Biochemist: The target is transcription-repair coupling factor, with this sequence: MSHTYLTTEELSMRIKYDARTIRNQLKDSVFLEGIHYIRPFGGRKLLFIWEPIEEELLKNSAMFECFHG

The starting antibody Fv, numbered sequentially along its heavy (HC) and light (LC) chains, is: VH: EVKLQQSGAELVKPGASVKLSCTASGFTILKVLIHWVKQRPGQGLEWIGRITAYFDTIKYDPKFQGKATITVDMYSNIAYLRLTSLTSEDTAVYYCGRHVVRRGDILWGAGTTVTVSS VL: DIELTQSPSSVPVTLGESVSISCRSSTSANDLRGIADLYWFLQRPGQSPQLLIYYGSNLASGVSDRFSGSGSGTDFTLRISRVEAGDFGVYYCLQTYLLPLTFGSGTKLEIK

Backbone model:
Amino acid sequence: MSHTYLTTEELSMRIKYDARTIRNQLKDSVFLEGIHYIRPFGGRKLLFIWEPIEEELLKNSAMFECFHG
Amino acid sequence: EVKLQQSGAELVKPGASVKLSCTASGFTILKVLIHWVKQRPGQGLEWIGRITAYFDTIKYDPKFQGKATITVDMYSNIAYLRLTSLTSEDTAVYYCGRHVVRRGDILWGAGTTVTVSS
Amino acid sequence: DIELTQSPSSVPVTLGESVSISCRSSTSANDLRGIADLYWFLQRPGQSPQLLIYYGSNLASGVSDRFSGSGSGTDFTLRISRVEAGDFGVYYCLQTYLLPLTFGSGTKLEIK
């Protein structure tokens, strides 16, 4: 299966977290280099890998709880 | 109370298309994964794909690319599986599954039998 | 693709016996935190699959504690203690670690 690569801004729109929160709070605490993101040019540019991130959020985020009536 | 209600059996001709439905009650499909699985008569289970409605992402097993299309209608809380260009190889029972990943919970519908016959 | 190999393919069992069923994964099914993304199901004749075990070893709600799961990484086992009439059918493992998701080929538990 091929991976989907996202800029910080694209990830921000998909998961509904602002880009500053992603950069400052989630990167390297929840999203790990080599697993959830890469530095394709070795510098400041980040590309996030959607599939591991999706799995992380589905398993560990409270936003994915089923509500019963 | 939590359940998936699948549409009724389909008898269709080769070359046709069919659209199967999976109605969720007792929960919103927005917060879960919906899987589709195929089981040919007397055979094992094959994963077709899944939709994550919250992220609007869909993944398919490459074997089903071009054969299957998964969609959802958030207003009616229904997931759909469309199968195209039907052949005898598509004769199977098709299950939808509710997957709450965080809790490790998977619940399957009762299945829809599709029979492709000339 | 992760291949799941179940063994045996069928096993005749007398009521009251205990039995173990194996599921081997071609690569580790553990996530980054060491949690096995491995599920076990029972499909009774004419029925949809029923979840028994999630994440390798956790008993699903409403399932008898005669069922237990163990293992991690590549080797997983489902144990059924004191087999009852309702336990006959086909058992499947499912891995959800890597796409595409894959099921094992199944183990049929049948009366001896």

Structural biologist: Every structure here, and every verdict on how a change affects binding, is computed rather than measured.

Biochemist: What does LC p.Leu99Val do?

Structural biologist: LC Leu99, in CDR-L3, rests against target Met1. With valine, predicted binding is about the same, so the starting sequence remains the working design. Valine finds no steady partner, and HC Pro62 and LC Pro100 also lose Met1, suggesting that these contacts contribute little here.

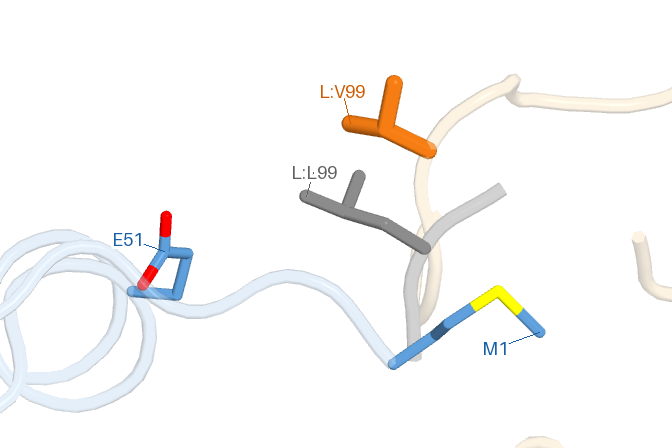
LC p.Leu99Val near target Met1 and Glu51, with the old side chain gray, the new one orange and target residues blue. Here and below, any dashes link polar atoms that lie close in one sampled model; the description keeps to bonds found in a majority of the models.

Biochemist: And LC p.Leu99Ile?

Structural biologist: This replaces the same leucine beside target Met1 with its isomer. Predicted affinity hardly moves, and leucine stays. The same Met1 contacts disappear as with valine, so the exact shape of this aliphatic side chain seems unimportant.

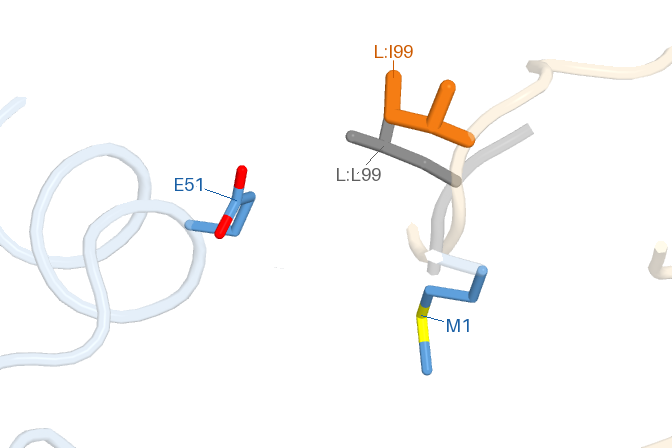
LC p.Leu99Ile with target Met1 and Glu51.

Biochemist: How does HC p.Phe27Tyr fare?

Structural biologist: HC Phe27, in CDR-H1, touches target Cys66. The candidate is predicted to bind about equally well and is not adopted. Tyrosine only grazes Cys66, and its hydroxyl apparently finds nothing useful on the target.

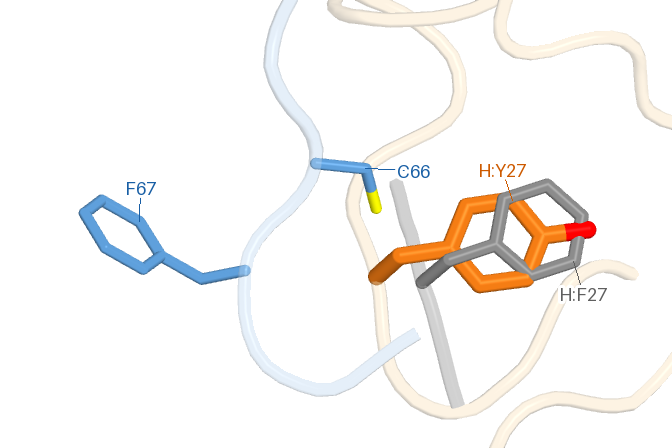
HC p.Phe27Tyr with target Cys66 and Phe67.

Biochemist: What about HC p.Thr57Ser?

Structural biologist: HC Thr57, in CDR-H2, lies against target Arg14 and Trp50 and hydrogen-bonds to Glu54. Predicted binding is stronger with serine, and this becomes the working design. Serine gives up Arg14 but keeps the other contacts and adds a hydrogen bond to Trp50. Elsewhere, HC Lys31 gains contact with target Phe64. Removing the methyl group may let the hydroxyl settle where it can serve two partners.

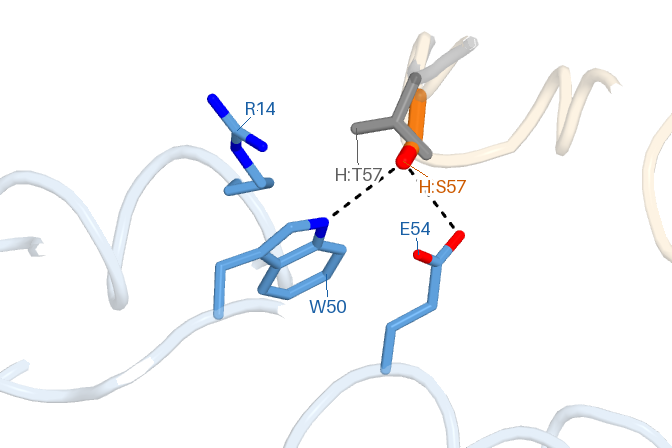
HC p.Thr57Ser with target Arg14, Trp50 and Glu54.

Biochemist: What happens with LC p.Asp31Asn?

Structural biologist: LC Asp31, in CDR-L1, forms a salt bridge with target Lys59, while sitting near the like charge of target Glu55. The candidate is expected to be a far weaker binder, so aspartate stays. Asparagine only brushes those two residues, and HC Lys31 loses a hydrogen bond to the backbone of target Met63. The amide is similar in size but neutral, which suggests that the salt bridge is worth much more than any relief from repulsion.

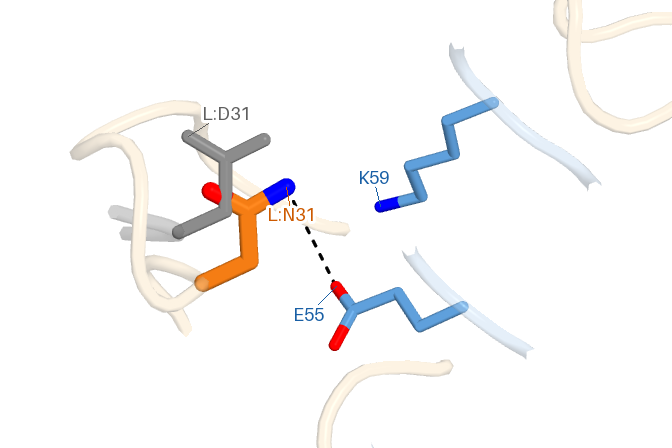
LC p.Asp31Asn with target Glu55 and Lys59.

Biochemist: And HC p.Lys59Arg?

Structural biologist: The antibody's own Lys59, in CDR-H2, lies along target Glu51 and pairs with its charge. Predicted affinity falls, and lysine is retained. Arginine preserves both interactions, and HC Arg50 even gains a salt bridge to target Glu55, so the contacts do not explain the decline.

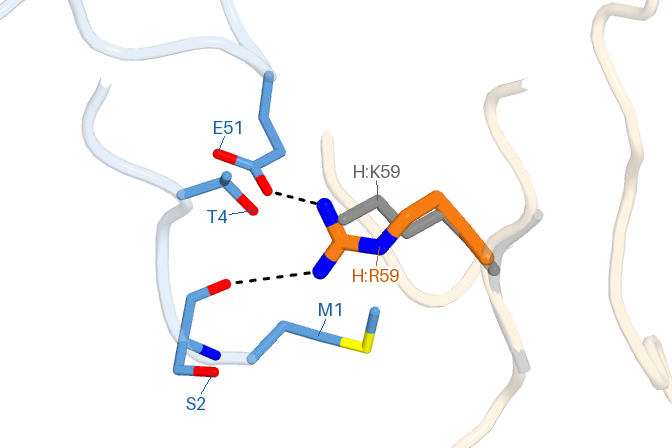
HC p.Lys59Arg with target Met1, Ser2, Thr4 and Glu51.

Biochemist: What comes of HC p.Phe55Asn?

Structural biologist: HC Phe55, in CDR-H2, nestles among target Arg14, Ile15, Trp50, Glu54, Leu57 and Phe64. By the model, this candidate is far less likely to bind, and it is dropped. It cannot be placed reliably on the target, so its contacts are unknown. A small polar amide is probably a poor replacement for a ring filling a largely hydrophobic pocket.

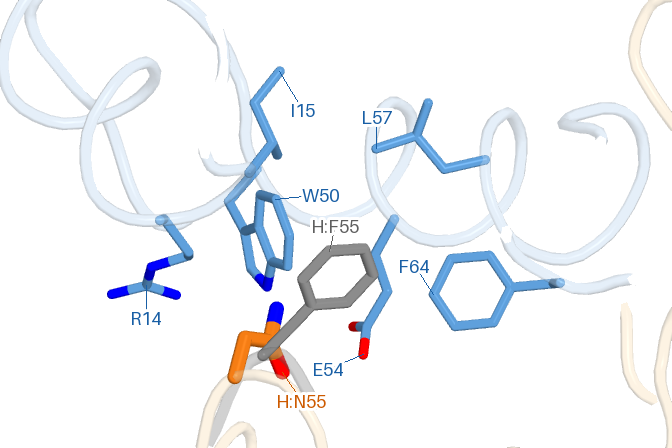
HC p.Phe55Asn, laid onto the earlier design's pose, with target Arg14, Ile15, Trp50, Glu54, Leu57 and Phe64.

Biochemist: How about LC p.Leu32Tyr?

Structural biologist: LC Leu32, in CDR-L1, touches target Ile35. The tyrosine version is predicted to bind better and becomes the working design. Its ring spreads across target Leu32, Ile35 and His36, and it hydrogen-bonds to target Glu56. Tyrosine plausibly suits this patch because it offers a broad surface to the nonpolar residues and a polar group to the neighbouring acid.

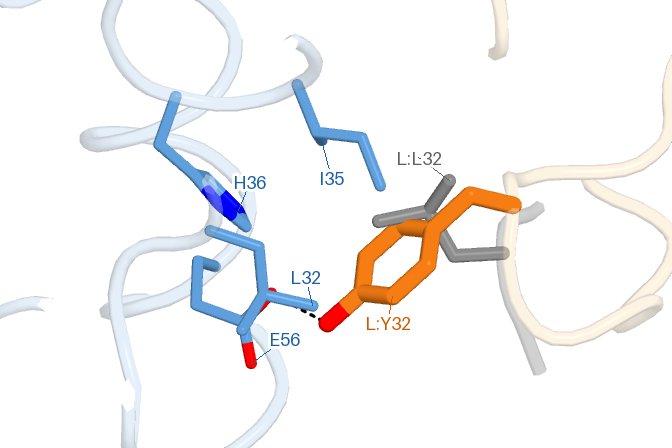
LC p.Leu32Tyr with target Leu32, Ile35, His36 and Glu56.

Biochemist: What does the adjacent substitution, LC p.Arg33His, do?

Structural biologist: LC Arg33 makes a salt bridge to target Glu56. Predicted binding is weaker with histidine, so arginine remains. A hydrogen bond to Glu56 takes the place of the bridge. Shorter and mostly uncharged at neutral pH, histidine probably cannot match arginine's attraction to the carboxylate.

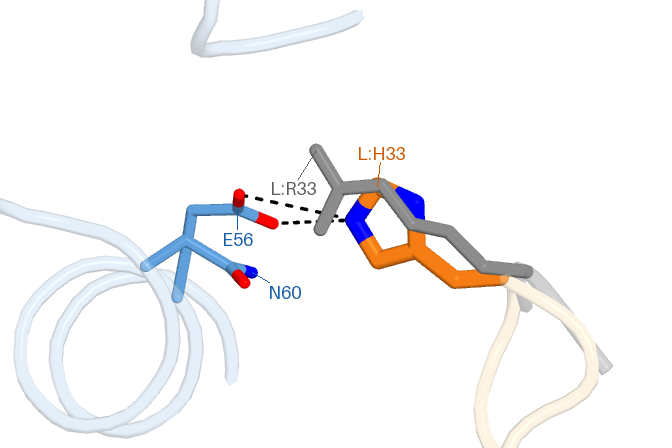
LC p.Arg33His with target Glu56 and Asn60.

Biochemist: And LC p.Tyr97Asn?

Structural biologist: LC Tyr97, in CDR-L3, has only a glancing contact with target Glu55. Predicted affinity is essentially unchanged, and the substitution is not carried forward. Asparagine makes no lasting contact with the target, so the ring seems to have been adding little to the interface.

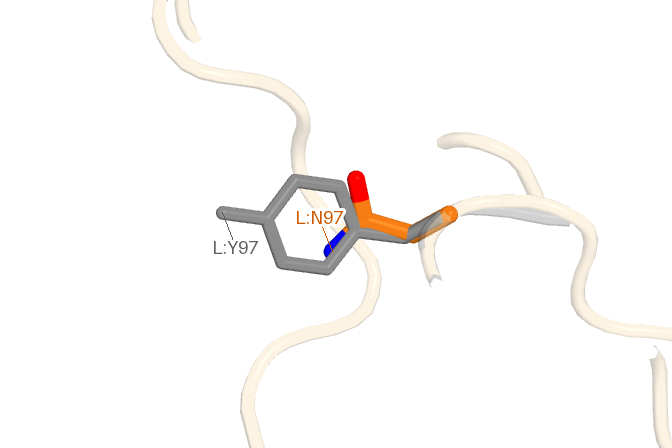
LC p.Tyr97Asn, with no target residue close enough to be drawn.

Biochemist: What is the effect of HC p.Val101Phe?

Structural biologist: HC Val101, in CDR-H3, sits against target Leu58 and Lys59. The candidate is predicted to bind worse, and valine stays. Phenylalanine keeps both partners and reaches target Glu55, but hydrogen bonds to the target backbone are lost, from HC Arg102 to Ser61 and from HC Lys31 to Met63. The larger ring may gain its contact by nudging other parts of the interface out of position.

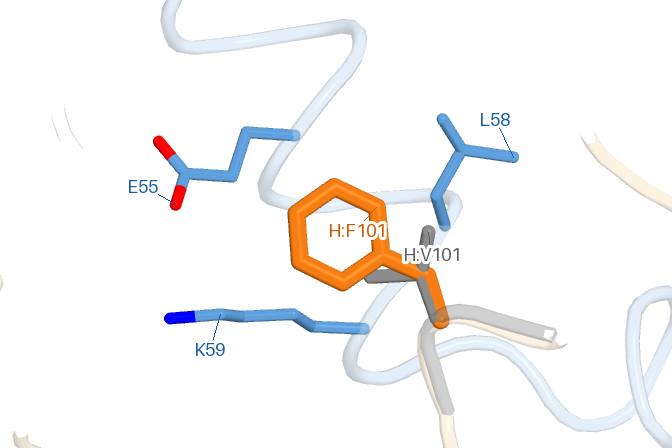
HC p.Val101Phe with target Glu55, Leu58 and Lys59.

Biochemist: How does HC p.Phe55Tyr turn out?

Structural biologist: In the working design, HC Phe55 contacts target Ile15, Trp50, Glu54, Leu57 and Phe64. Tyrosine is expected to give a weaker binder and is set aside. The ring keeps these partners except Glu54, while neighbouring HC Tyr54 loses target Lys16 and HC Lys31 loses its bond to target Met63. Together with the asparagine result, this suggests that the pocket prefers a wholly nonpolar ring and accommodates a hydroxyl poorly.

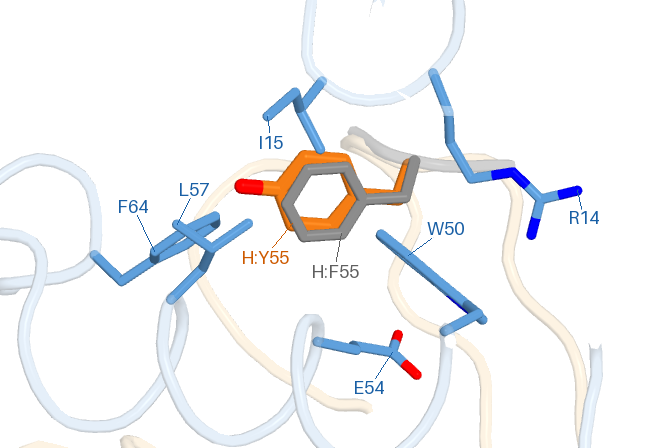
HC p.Phe55Tyr with target Arg14, Ile15, Trp50, Glu54, Leu57 and Phe64.

Biochemist: What about LC p.Pro100Thr?

Structural biologist: LC Pro100, in CDR-L3, leans on target Met1. Predicted affinity rises, and threonine joins the working design. It still touches Met1, and the new contacts appear elsewhere: LC Leu98 meets target Glu51 and Pro52, and HC Thr52 meets target Leu58. Proline restricts the backbone, so replacing it may let the loop settle more closely against the target.

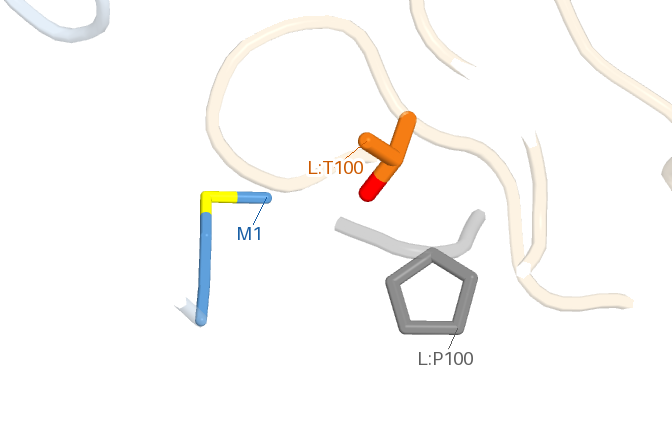
LC p.Pro100Thr with target Met1, the old binder laid onto the new pose.

Biochemist: And LC p.Asp31Thr?

Structural biologist: LC Asp31 still has its salt bridge to target Lys59. With threonine, the antibody is less likely to bind, by the model, so aspartate is kept. Threonine scarcely reaches that lysine, LC Tyr55 loses contact with it, and LC Tyr32 lies less closely against target Glu56. Both neutral replacements thus point to the negative charge as what this position needs.

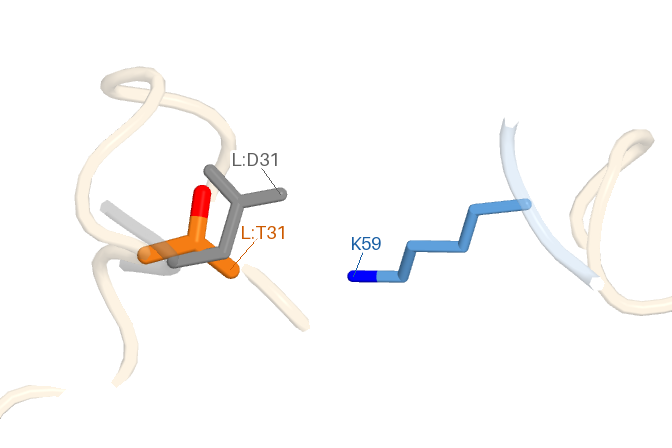
LC p.Asp31Thr with target Lys59.

Biochemist: What follows from HC p.Lys31Arg?

Structural biologist: HC Lys31, in CDR-H1, hydrogen-bonds to the backbone of target Met63 and lies against Phe64 and Phe67. Predicted binding holds about level, leaving lysine in place. Arginine preserves the hydrogen bond but loses both aromatic contacts, which suggests that those are of minor value.

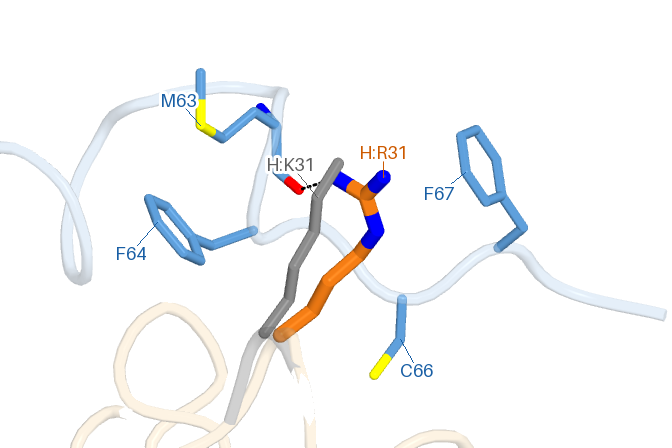
HC p.Lys31Arg with target Met63, Phe64, Cys66 and Phe67.

Biochemist: How does HC p.Arg103His compare?

Structural biologist: HC Arg103, in CDR-H3, paired with target Glu65 at the start but has no steady partner in the working design. By the model, the candidate is about as likely to bind, and arginine stays. Histidine hydrogen-bonds to target Glu65 and the backbone of Cys66, and also rests against that cysteine. Why these extra contacts bring no gain is unclear.

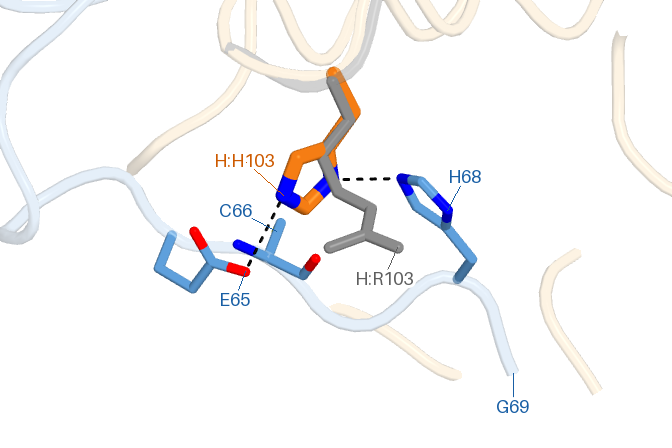
HC p.Arg103His with target Glu65, Cys66, His68 and Gly69.

Biochemist: What happens with LC p.Tyr55His?

Structural biologist: LC Tyr55, in CDR-L2, flanks target Lys59. The candidate is expected to be a comparable binder and is not taken up. Histidine has no consistent contact with the target, so that lysine probably depends more on its charged partners than on this ring.

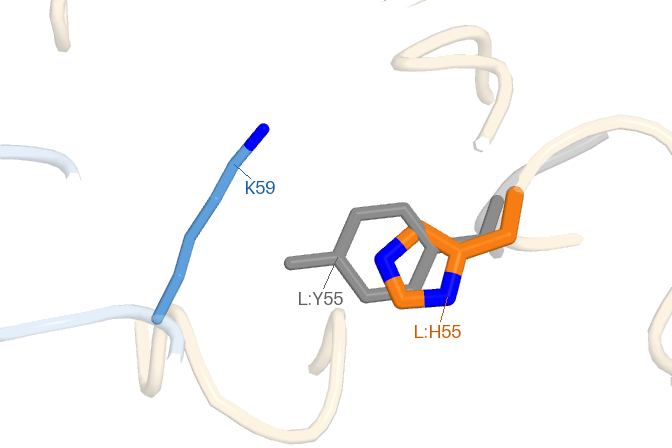
LC p.Tyr55His with target Lys59.

Biochemist: And LC p.Thr100Leu?

Structural biologist: LC Thr100 touches target Met1. Predicted affinity stays much the same, and threonine is retained. Leucine touches Met1 too. That such different side chains perform alike supports the idea that the earlier gain comes from removing proline.

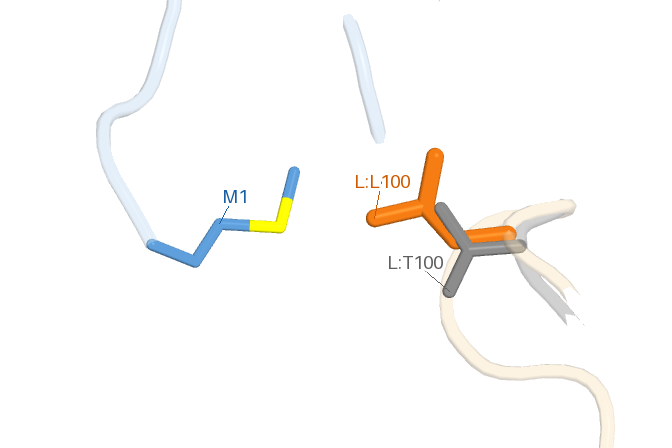
LC p.Thr100Leu with target Met1.

Biochemist: Which design comes out best overall?

Structural biologist: The one carrying HC p.Thr57Ser, LC p.Leu32Tyr and LC p.Pro100Thr. It is predicted to bind far better than the starting antibody, and its interface is modelled with confidence. Its sequence is: VH: EVKLQQSGAELVKPGASVKLSCTASGFTILKVLIHWVKQRPGQGLEWIGRITAYFDSIKYDPKFQGKATITVDMYSNIAYLRLTSLTSEDTAVYYCGRHVVRRGDILWGAGTTVTVSS VL: DIELTQSPSSVPVTLGESVSISCRSSTSANDYRGIADLYWFLQRPGQSPQLLIYYGSNLASGVSDRFSGSGSGTDFTLRISRVEAGDFGVYYCLQTYLLTLTFGSGTKLEIK

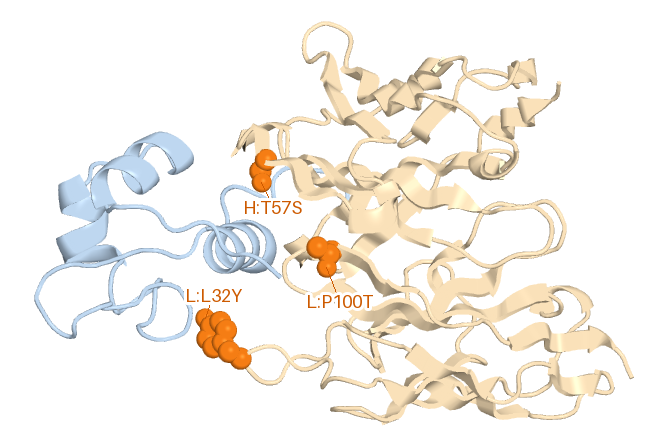
The whole final complex, with the target pale blue, the binder pale orange and side chains that differ from the start as orange spheres.

Biochemist: So what does this target want from a binder?

Structural biologist: The predictions favor a hydrophobic anchor supported by matched charges. The anchor is HC Phe55, a nonpolar ring among target Ile15, Trp50, Leu57 and Phe64. The charges are acidic LC Asp31 facing target Lys59, basic LC Arg33 facing target Glu56, and HC Lys59, preferred over arginine, facing target Glu51. HC Arg50 and Arg102 also form modelled salt bridges, to target Glu54 and Glu65 respectively, though no substitution tests them.

Around these, the predictions favor a small hydroxyl side chain at HC position 57 for target Trp50 and Glu54, tyrosine at LC position 32 for the patch around target Ile35, compact valine at HC position 101, and threonine or leucine over proline at LC position 100. HC positions 27, 31 and 103 and LC positions 55, 97 and 99 tolerate the substitutions tried without benefiting. The changes to avoid are adding polarity to the anchor, neutralizing the CDR-L1 salt bridges and crowding HC position 101. Extra contacts alone do not guarantee stronger predicted binding.